# Editing a minibinder against a PTS transporter IIA subunit

The target is PTS lactose/cellobiose transporter subunit IIA from Bacillota.

Target sequence: MTDKNVKNNKNETSVDDAKYLTAFQVISTAGDARSSAMEATKKAREFKFNEAEDLLKEANETLIKSHNIQTSLLTDEANGKKNDINIILIHALDHLTMATMAIDDAKEFISLYKMIYDLKNK

Starting minibinder: NRRIRRFVRALREKWKLQRKLLRARREYLTADDDERAEILEEIQGYEERIEEIKAEFERIRNQ

This is the structural model for those sequences.
Amino acid sequence: MTDKNVKNNKNETSVDDAKYLTAFQVISTAGDARSSAMEATKKAREFKFNEAEDLLKEANETLIKSHNIQTSLLTDEANGKKNDINIILIHALDHLTMATMAIDDAKEFISLYKMIYDLKNK
Amino acid sequence: NRRIRRFVRALREKWKLQRKLLRARREYLTADDDERAEILEEIQGYEERIEEIKAEFERIRNQ
């Protein structure tokens, strides 16, 4: 097969830098969402349920921002803007998945600690 | 306290499945065409089990 044509894609100046920065924004905001969810779990363990619910709400809002940034990144890929971003895109997807799982877990931890609190205070 | 133990047991099973799901999704993204059908079937199985566990959480939460 003779479709190997990797030669002339290095004449762009800062396009790859912008794509990498955007992908790192997805990873960073997903990390922020995950961190808020883990803090919600910690507050729930301390039986501070109002604070836990507020942190869970914040985590969800931050996750939506991260998801929207990633959708923009995937849309640019689909419109034929080629770059070798496959590794960083995989990492961004992993971080979004981990944040989503942390938020789901925080919801269940809030439920669990409410049950424990009720049992201890009967 | 049986209710709490059921909840914790289900949560541990969910975590095991989530780790398997993450690994399978990574493998799917880089798999050859020959492997993708098997990996997709695994992913769907893990997702289905996770949804069953989430439904159990809702039932326990409403007691």
């Amino acid at each position: 097969m003779t479709d190997k044509n990797v030669k002339n894609n290095k004449n762009e100046t800062s396009v790859d830098d912008a794509k990498y920065l955007t992908a790192f924004q997805v990873i960073s905001t997903a990390g922020d969402a995950r961190s808020s969810a883990m803090e919600a779990t910690k507050k729930a363990r301390e039986f501070k349920f109002n604070e836990a619910e507020d942190l869970l709400k914040e985590a969800n809002e931050t996750l939506i921002k991260s998801h929207n940034i990633q959708t923009s990144l995937l849309t640019d890929e689909a419109n034929g803007k080629k770059n070798d971003i496959n590794i960083i895109l995989i990492h961004a997807l992993d971080h979004l998945t981990m944040a989503t799982m942390a938020i789901d877990d925080a919801k269940e931890f809030i439920s669990l600690y409410k049950m424990i609190y009720d049992l201890k205070n009967k | 306290n049986r209710r709490i133990r059921r909840f914790v047991r289900a949560l541990r099973e969910k975590w095991k499945l989530q780790r398997k799901l993450l690994r399978a999704r990574r493998e799917y993204l880089t798999a050859d065409d020959d492997e993708r059908a098997e990996i997709l079937e695994e992913i769907q199985g893990y997702e289905e089990r996770i949804e069953e566990i989430k439904a159990e959480f809702e039932r326990i939460r409403n007691q």

Every structure and binding effect described here is a computational prediction, not a measurement.

## Design 1: L29Y/F57L

In the L29Y/F57L variant, predicted recognition of the target is improved over the starting design. Position 29, on the binder's first helix, rests against target I90 as either leucine or tyrosine. Position 57, on the second helix, stays against target E108 after trading its ring for a smaller side chain. Elsewhere, binder N1 picks up target L119, and binder E58 loses its salt bridge to target K107.

Since both edited positions keep their partners, a better fit is plausible, but neither edit can be credited alone. Both go into the working design.

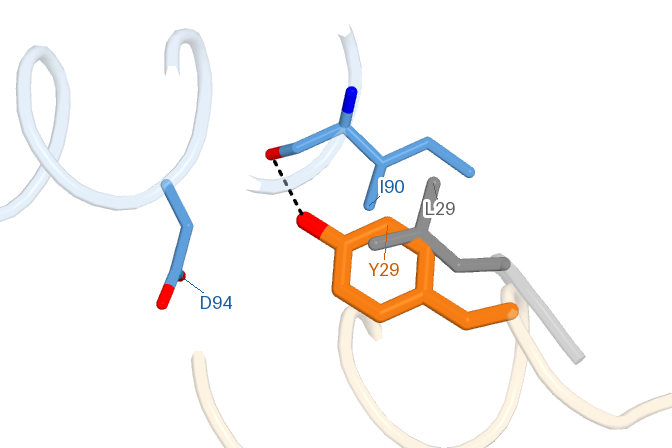
L29Y near target I90 and D94, with the old binder laid onto the new pose, the old side chain in gray, the new one in orange and target residues in blue. Here and below, any dashes link polar atoms that lie close in one sampled model; only those that persist from model to model count as bonds in the text.

## Design 2: L11E/R25I

The L11E/R25I change badly hurts predicted binding. On the first helix, binder L11 lies against target E108, while R25 only grazes target T97. The variant cannot be placed reliably on the target, so there are no new contacts to read. A glutamate beside an acidic surface probably brings repulsion as well as lost hydrophobic packing, though R25I may contribute too. Neither edit is kept.

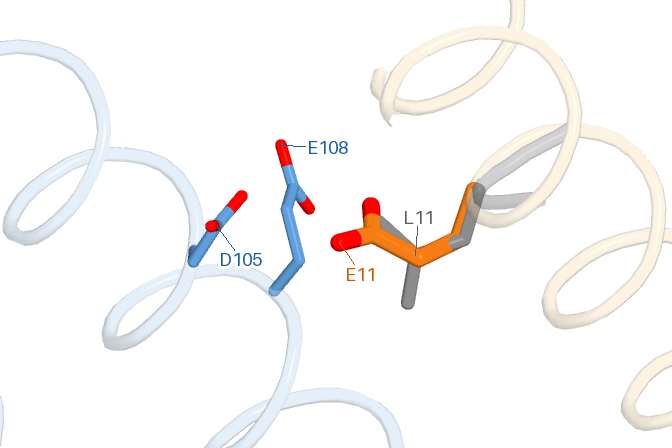
L11E near target D105 and E108, with the variant laid onto the earlier design's pose.

## Design 3: E47Q

The E47Q variant is expected to bind about as well as the working design. Binder position 47, on the second helix, has no lasting contact with the target as either the acid or the amide, which probably explains why removing its charge matters little. The working design keeps E47.

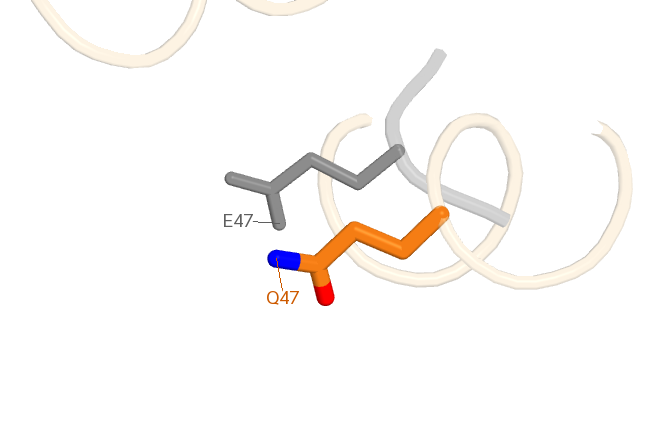
E47Q, with no target residue close enough to be drawn.

## Design 4: N1H/F7I/K14I/Q18R

Consider N1H/F7I/K14I/Q18R. Relative to the working design, predicted affinity is sharply lowered. All four original residues touch the target. Binder F7 nestles among target E108, S111, L112 and M115, and binder K14 forms salt bridges with target D105 and E108. Binder N1 and Q18 meet target L119 and M101, respectively.

No dependable complex emerges for the variant. Isoleucine is smaller than phenylalanine and branches near the backbone, so it may fill the F7 site poorly, but the other edits could also be responsible. All are dropped.

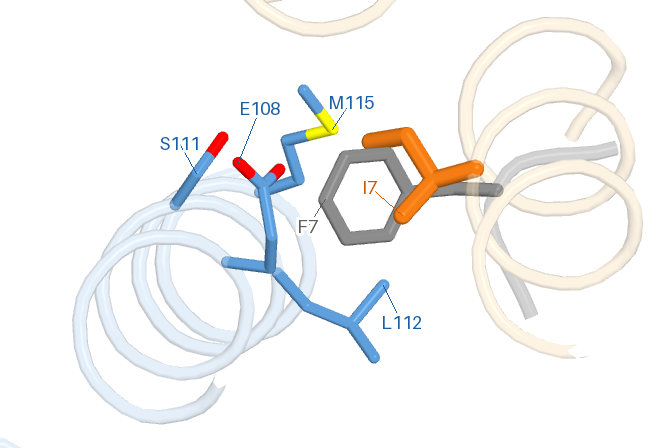
F7I with target E108, S111, L112 and M115.

## Design 5: R3W/L22Y/R25K/E58K

In the R3W/L22Y/R25K/E58K variant, modelled recognition is far poorer than in the working design. Beforehand, binder R3 leans on target M115, and binder L22 fits against target T97 and M101. Binder R25 and E58 only brush target T97 and K107, respectively.

Afterward, the binder's placement is uncertain. Bulky rings at positions 3 and 22 might crowd the first helix away from the target, although no single cause can be isolated. The working design is unchanged.

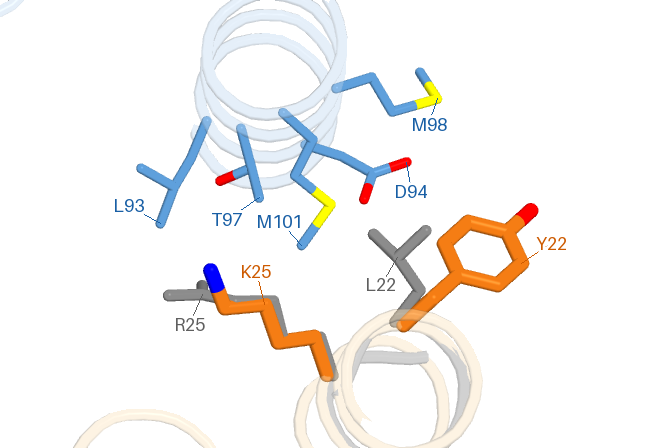
L22Y and R25K near target L93, D94, T97, M98 and M101, with the variant laid onto the earlier design's pose.

## Design 6: R25K/K54D

The R25K/K54D change hurts predicted binding. Binder K54, on the second helix, forms a salt bridge with target D104. Aspartate gives that up and puts a negative charge near target E108. Meanwhile, lysine at binder position 25 loses the light touch on target T97, and binder L22 slips off target M101.

Turning attraction into repulsion at position 54 is the simplest explanation, though R25K is not tested alone. Neither edit goes forward.

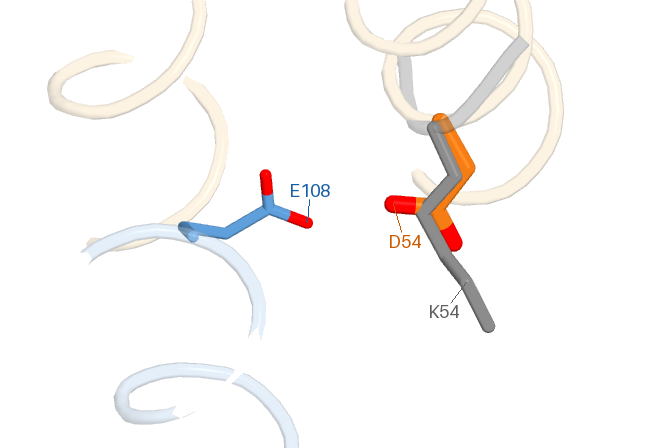
K54D near target E108, with the old binder laid onto the new pose.

## Design 7: F7Y/K14R/W15Y/L57M

The F7Y/K14R/W15Y/L57M variant is predicted to bind far more weakly than the working design. Each edit looks conservative, but they converge on one region. Binder F7, K14 and L57 all meet target E108, while binder W15 hydrogen-bonds to target D105 and lies against both it and F109.

The variant finds no convincing bound arrangement. Several shape changes together, including a new hydroxyl at position 7, may be more than this patch accommodates. The set is discarded.

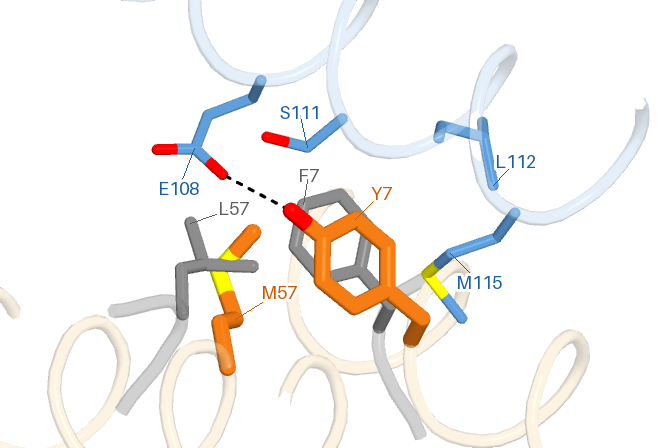
F7Y and L57M with target E108, S111, L112 and M115.

## Design 8: T30F/R61D

Consider T30F/R61D. Compared with the working design, computed affinity is raised. Binder R61, late in the second helix, forms a salt bridge with target E108 and a hydrogen bond with S111, but also sits near the target's positive K107. Aspartate keeps the hydrogen bond and touches target M115, shedding both the salt bridge and the like-charge encounter.

That trade may be favorable overall. Binder position 30 makes no sustained contact before or after, but an indirect effect of T30F cannot be excluded. Both edits join the working design.

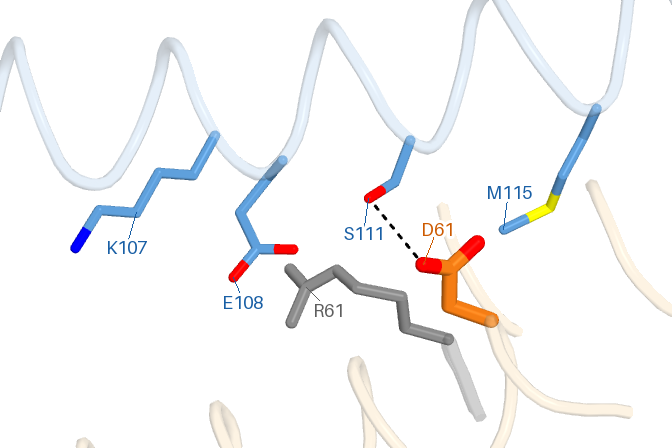
R61D with target K107, E108, S111 and M115.

## Design 9: Q18F/R26K/Y29W/K54Y

With Q18F/R26K/Y29W/K54Y, predicted recognition is much poorer than in the working design. Binder R26 has a salt bridge to target D94, which lysine hardly reaches. Tyrosine at binder position 54 replaces the salt bridge to target D104 with a hydrogen bond and packing, and binder K14 loses its bridge to target E108.

Binder F18 adds target T97 to the existing M101 contact, whereas binder W29 keeps target I90 but loses L93. The larger rings apparently do not make up for the lost charge pairs, and none of the edits is kept.

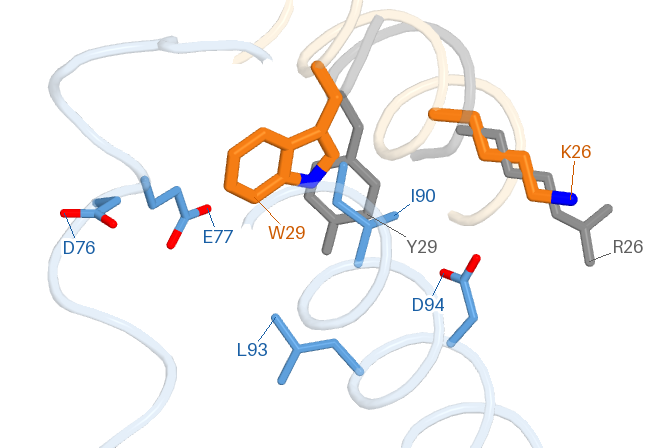
Y29W and R26K with target D76, E77, I90, L93 and D94.

## Design 10: L11N/D61W

The L11N/D61W change is very damaging to modelled binding. It replaces the binder leucine that lies against target E108 and the binder aspartate that hydrogen-bonds to target S111, leaving no trustworthy picture of the complex.

Asparagine is polar and a poor helix former, so this may echo L11E in losing a useful hydrophobic side chain. Tryptophan could equally be too large beside target S111 and M115. The working design retains L11 and D61.

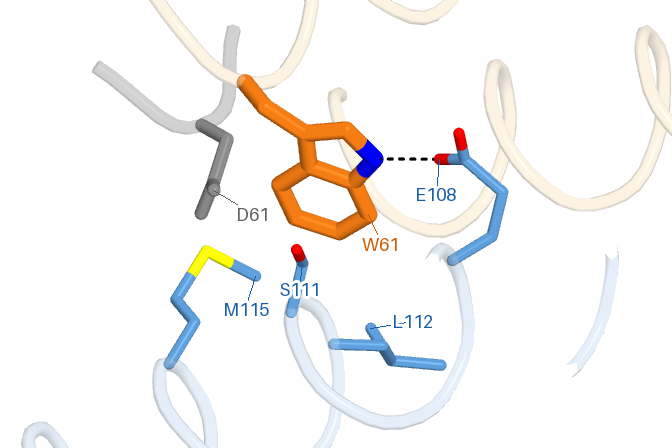
D61W with target E108, S111, L112 and M115.

## Design 11: K14M

The K14M variant is expected to bind more strongly than the working design. Binder K14 forms salt bridges with target D105 and E108, while methionine only skims them. Along the same helix, binder Q18 gains a hydrogen bond to target D105 and binder F30 reaches target I90, although binder L22 loses target M101.

Salt bridges must repay the cost of stripping water from their charges, and these may bring little net benefit. Methionine also suits a helix and may let its neighbors settle better. Those reasons are inferences, but the gain belongs to this single edit, which is carried forward.

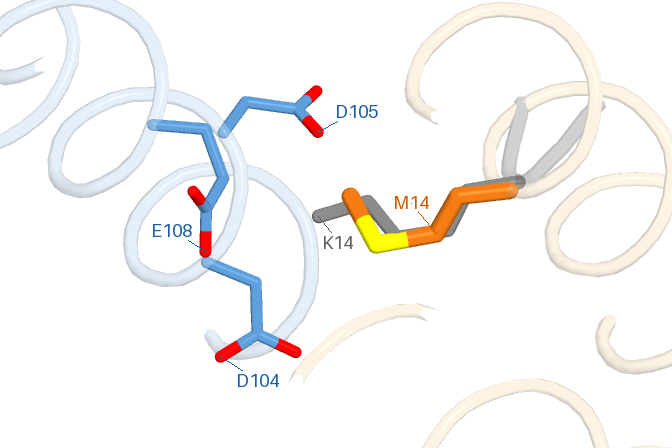
K14M with target D104, D105 and E108.

## Design 12: F7Y/L57N

Consider F7Y/L57N. Predicted affinity falls far below that of the working design. Binder Y7 keeps the phenylalanine's contacts with target E108, S111, L112 and M115 and adds a hydrogen bond to E108. Binder N57 also hydrogen-bonds to that glutamate, in place of leucine's packing. Farther away, binder R25 loses its hydrogen bond to target T97.

The new polar groups may cost more to bury than their hydrogen bonds return, which suggests that target E108 is better met with nonpolar surface here. F7 and L57 stay.

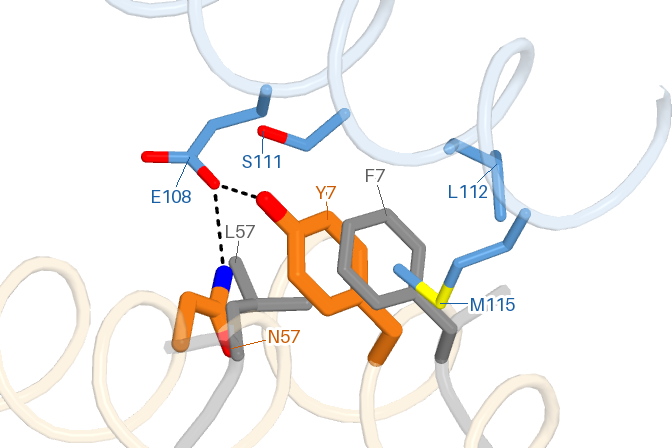
F7Y and L57N with target E108, S111, L112 and M115.

## Design 13: R25L

In the R25L variant, computed recognition is far poorer than in the working design. Binder R25 rests on target T97 and hydrogen-bonds to it. With leucine the binder shifts, and position 25 lands on target F109, Y113 and I116, well away from its former partner.

Arginine probably helps set the alignment of the helices, while an exposed leucine may favor a competing hydrophobic patch. The edit is not kept.

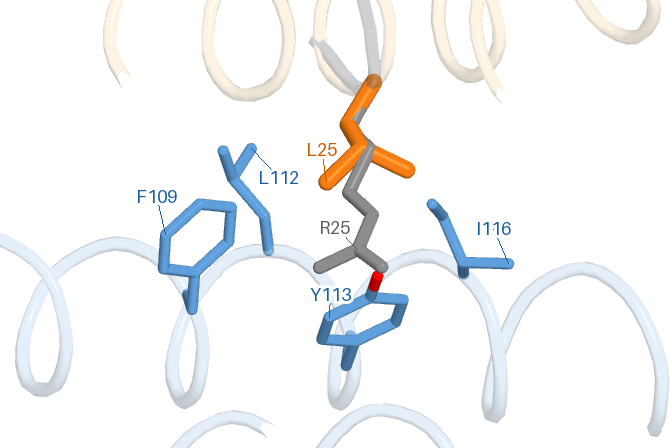
R25L near target F109, L112, Y113 and I116, with the old binder laid onto the new pose.

## Design 14: R3Q/Q18E/D33E/D61R

The R3Q/Q18E/D33E/D61R change hurts predicted binding. Binder E18 still touches target M101, but glutamine's hydrogen bond to target D105 gives way to neighboring negative charges. Restoring binder R61 recovers the salt bridge to target E108 and gives up that position's contact with M115. Binder Q3 stays on target M115, binder position 33 has no regular partner either way, and binder R26 adds packing against target D94.

Repulsion at position 18 is a likely cause, possibly along with the reversal at 61. The working design stays as it is.

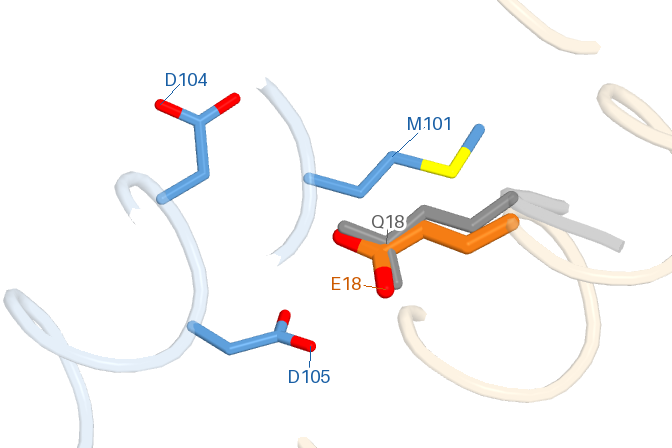
Q18E with target M101, D104 and D105.

## Design 15: R3Q/W15L/Q44R/Q63E

The R3Q/W15L/Q44R/Q63E variant is predicted to bind more strongly than the working design. Binder W15 hydrogen-bonds to target D105 and touches F109. The smaller leucine simply rests against D105, while binder L11 gains contact with target F109. Binder Q3 preserves the contact with target M115, and binder positions 44 and 63 have no persistent contacts before or after.

Repacking around positions 11 and 15 is a plausible source of the gain, but W15L is not isolated. All four edits enter the working design.

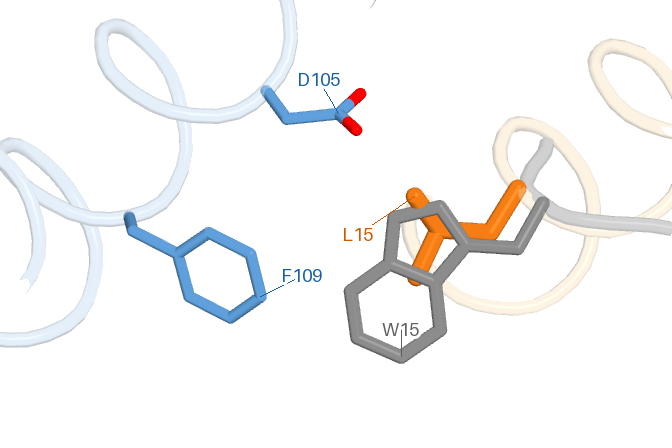
W15L with target D105 and F109.

## Design 16: L11Y

Consider L11Y. Relative to the working design, modelled affinity is greatly lowered. Binder L11 sits against target E108 and F109, and with tyrosine there the complex is no longer well defined. The long, rigid ring and its hydroxyl probably do not fit the space. This single edit agrees with the mixed variants containing L11E and L11N, pointing to a need for a nonpolar side chain of moderate size. L11 is retained.

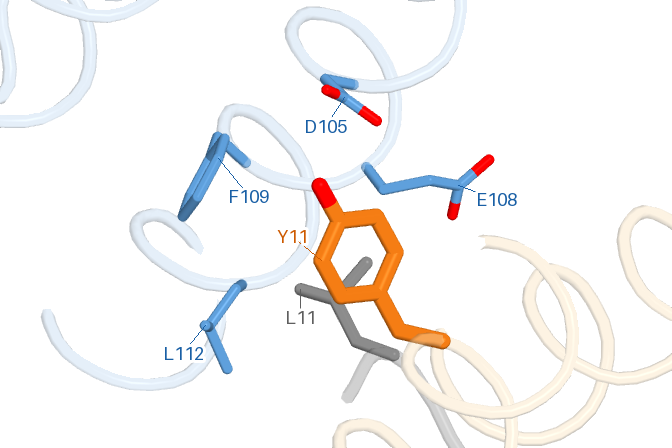
L11Y with target D105, E108, F109 and L112.

## The resulting binder and what the target wants

The best overall is design 15, which carries R3Q/K14M/W15L/L29Y/T30F/Q44R/F57L/R61D/Q63E relative to the start. It is predicted to bind far better than the starting minibinder, with a confidently modelled interface.

Final sequence: NRQIRRFVRALREMLKLQRKLLRARREYYFADDDERAEILEEIRGYEERIEEIKAELERIDNE

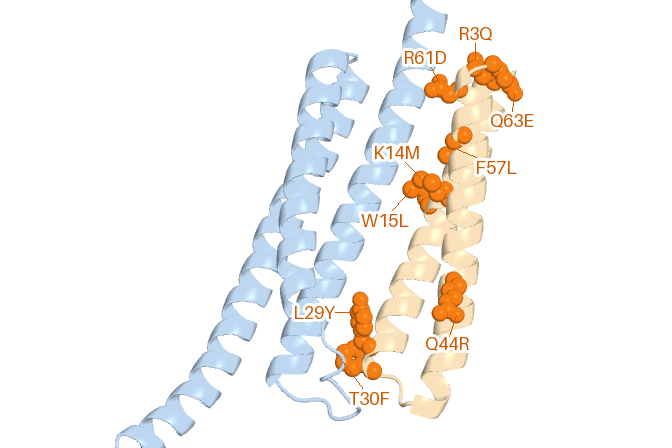
The whole final complex, with the target in pale blue, the binder in pale orange and side chains that differ from the start as orange spheres.

The predictions favor a largely hydrophobic face along the binder's first helix. I4, F7, V8 and L11 cover the target from E108 to L119, with help from L57 on the second helix. Farther along, binder L21 and L22 cover target T97, M98 and M101, and binder Y29 meets target I90. Leucine at 11 has direct support, the case for phenylalanine at 7 rests on combined edits, and positions 4, 8 and 21 are untested.

Around that face, the favored polar partners are specific: binder Q18 with target D105, R25 with target T97, R26 with target D94, K54 with target D104, and D61 with target S111. Although the target surface is acidic, methionine is preferred to lysine at binder position 14, and leucine serves at 15 without a hydrogen bond.

The predictions argue against acidic residues at binder positions 11, 18 and 54, tyrosine at 11, leucine at 25, and polar groups added together at 7 and 57. On this target, they favor keeping close nonpolar packing over trading it for an extra hydrogen bond.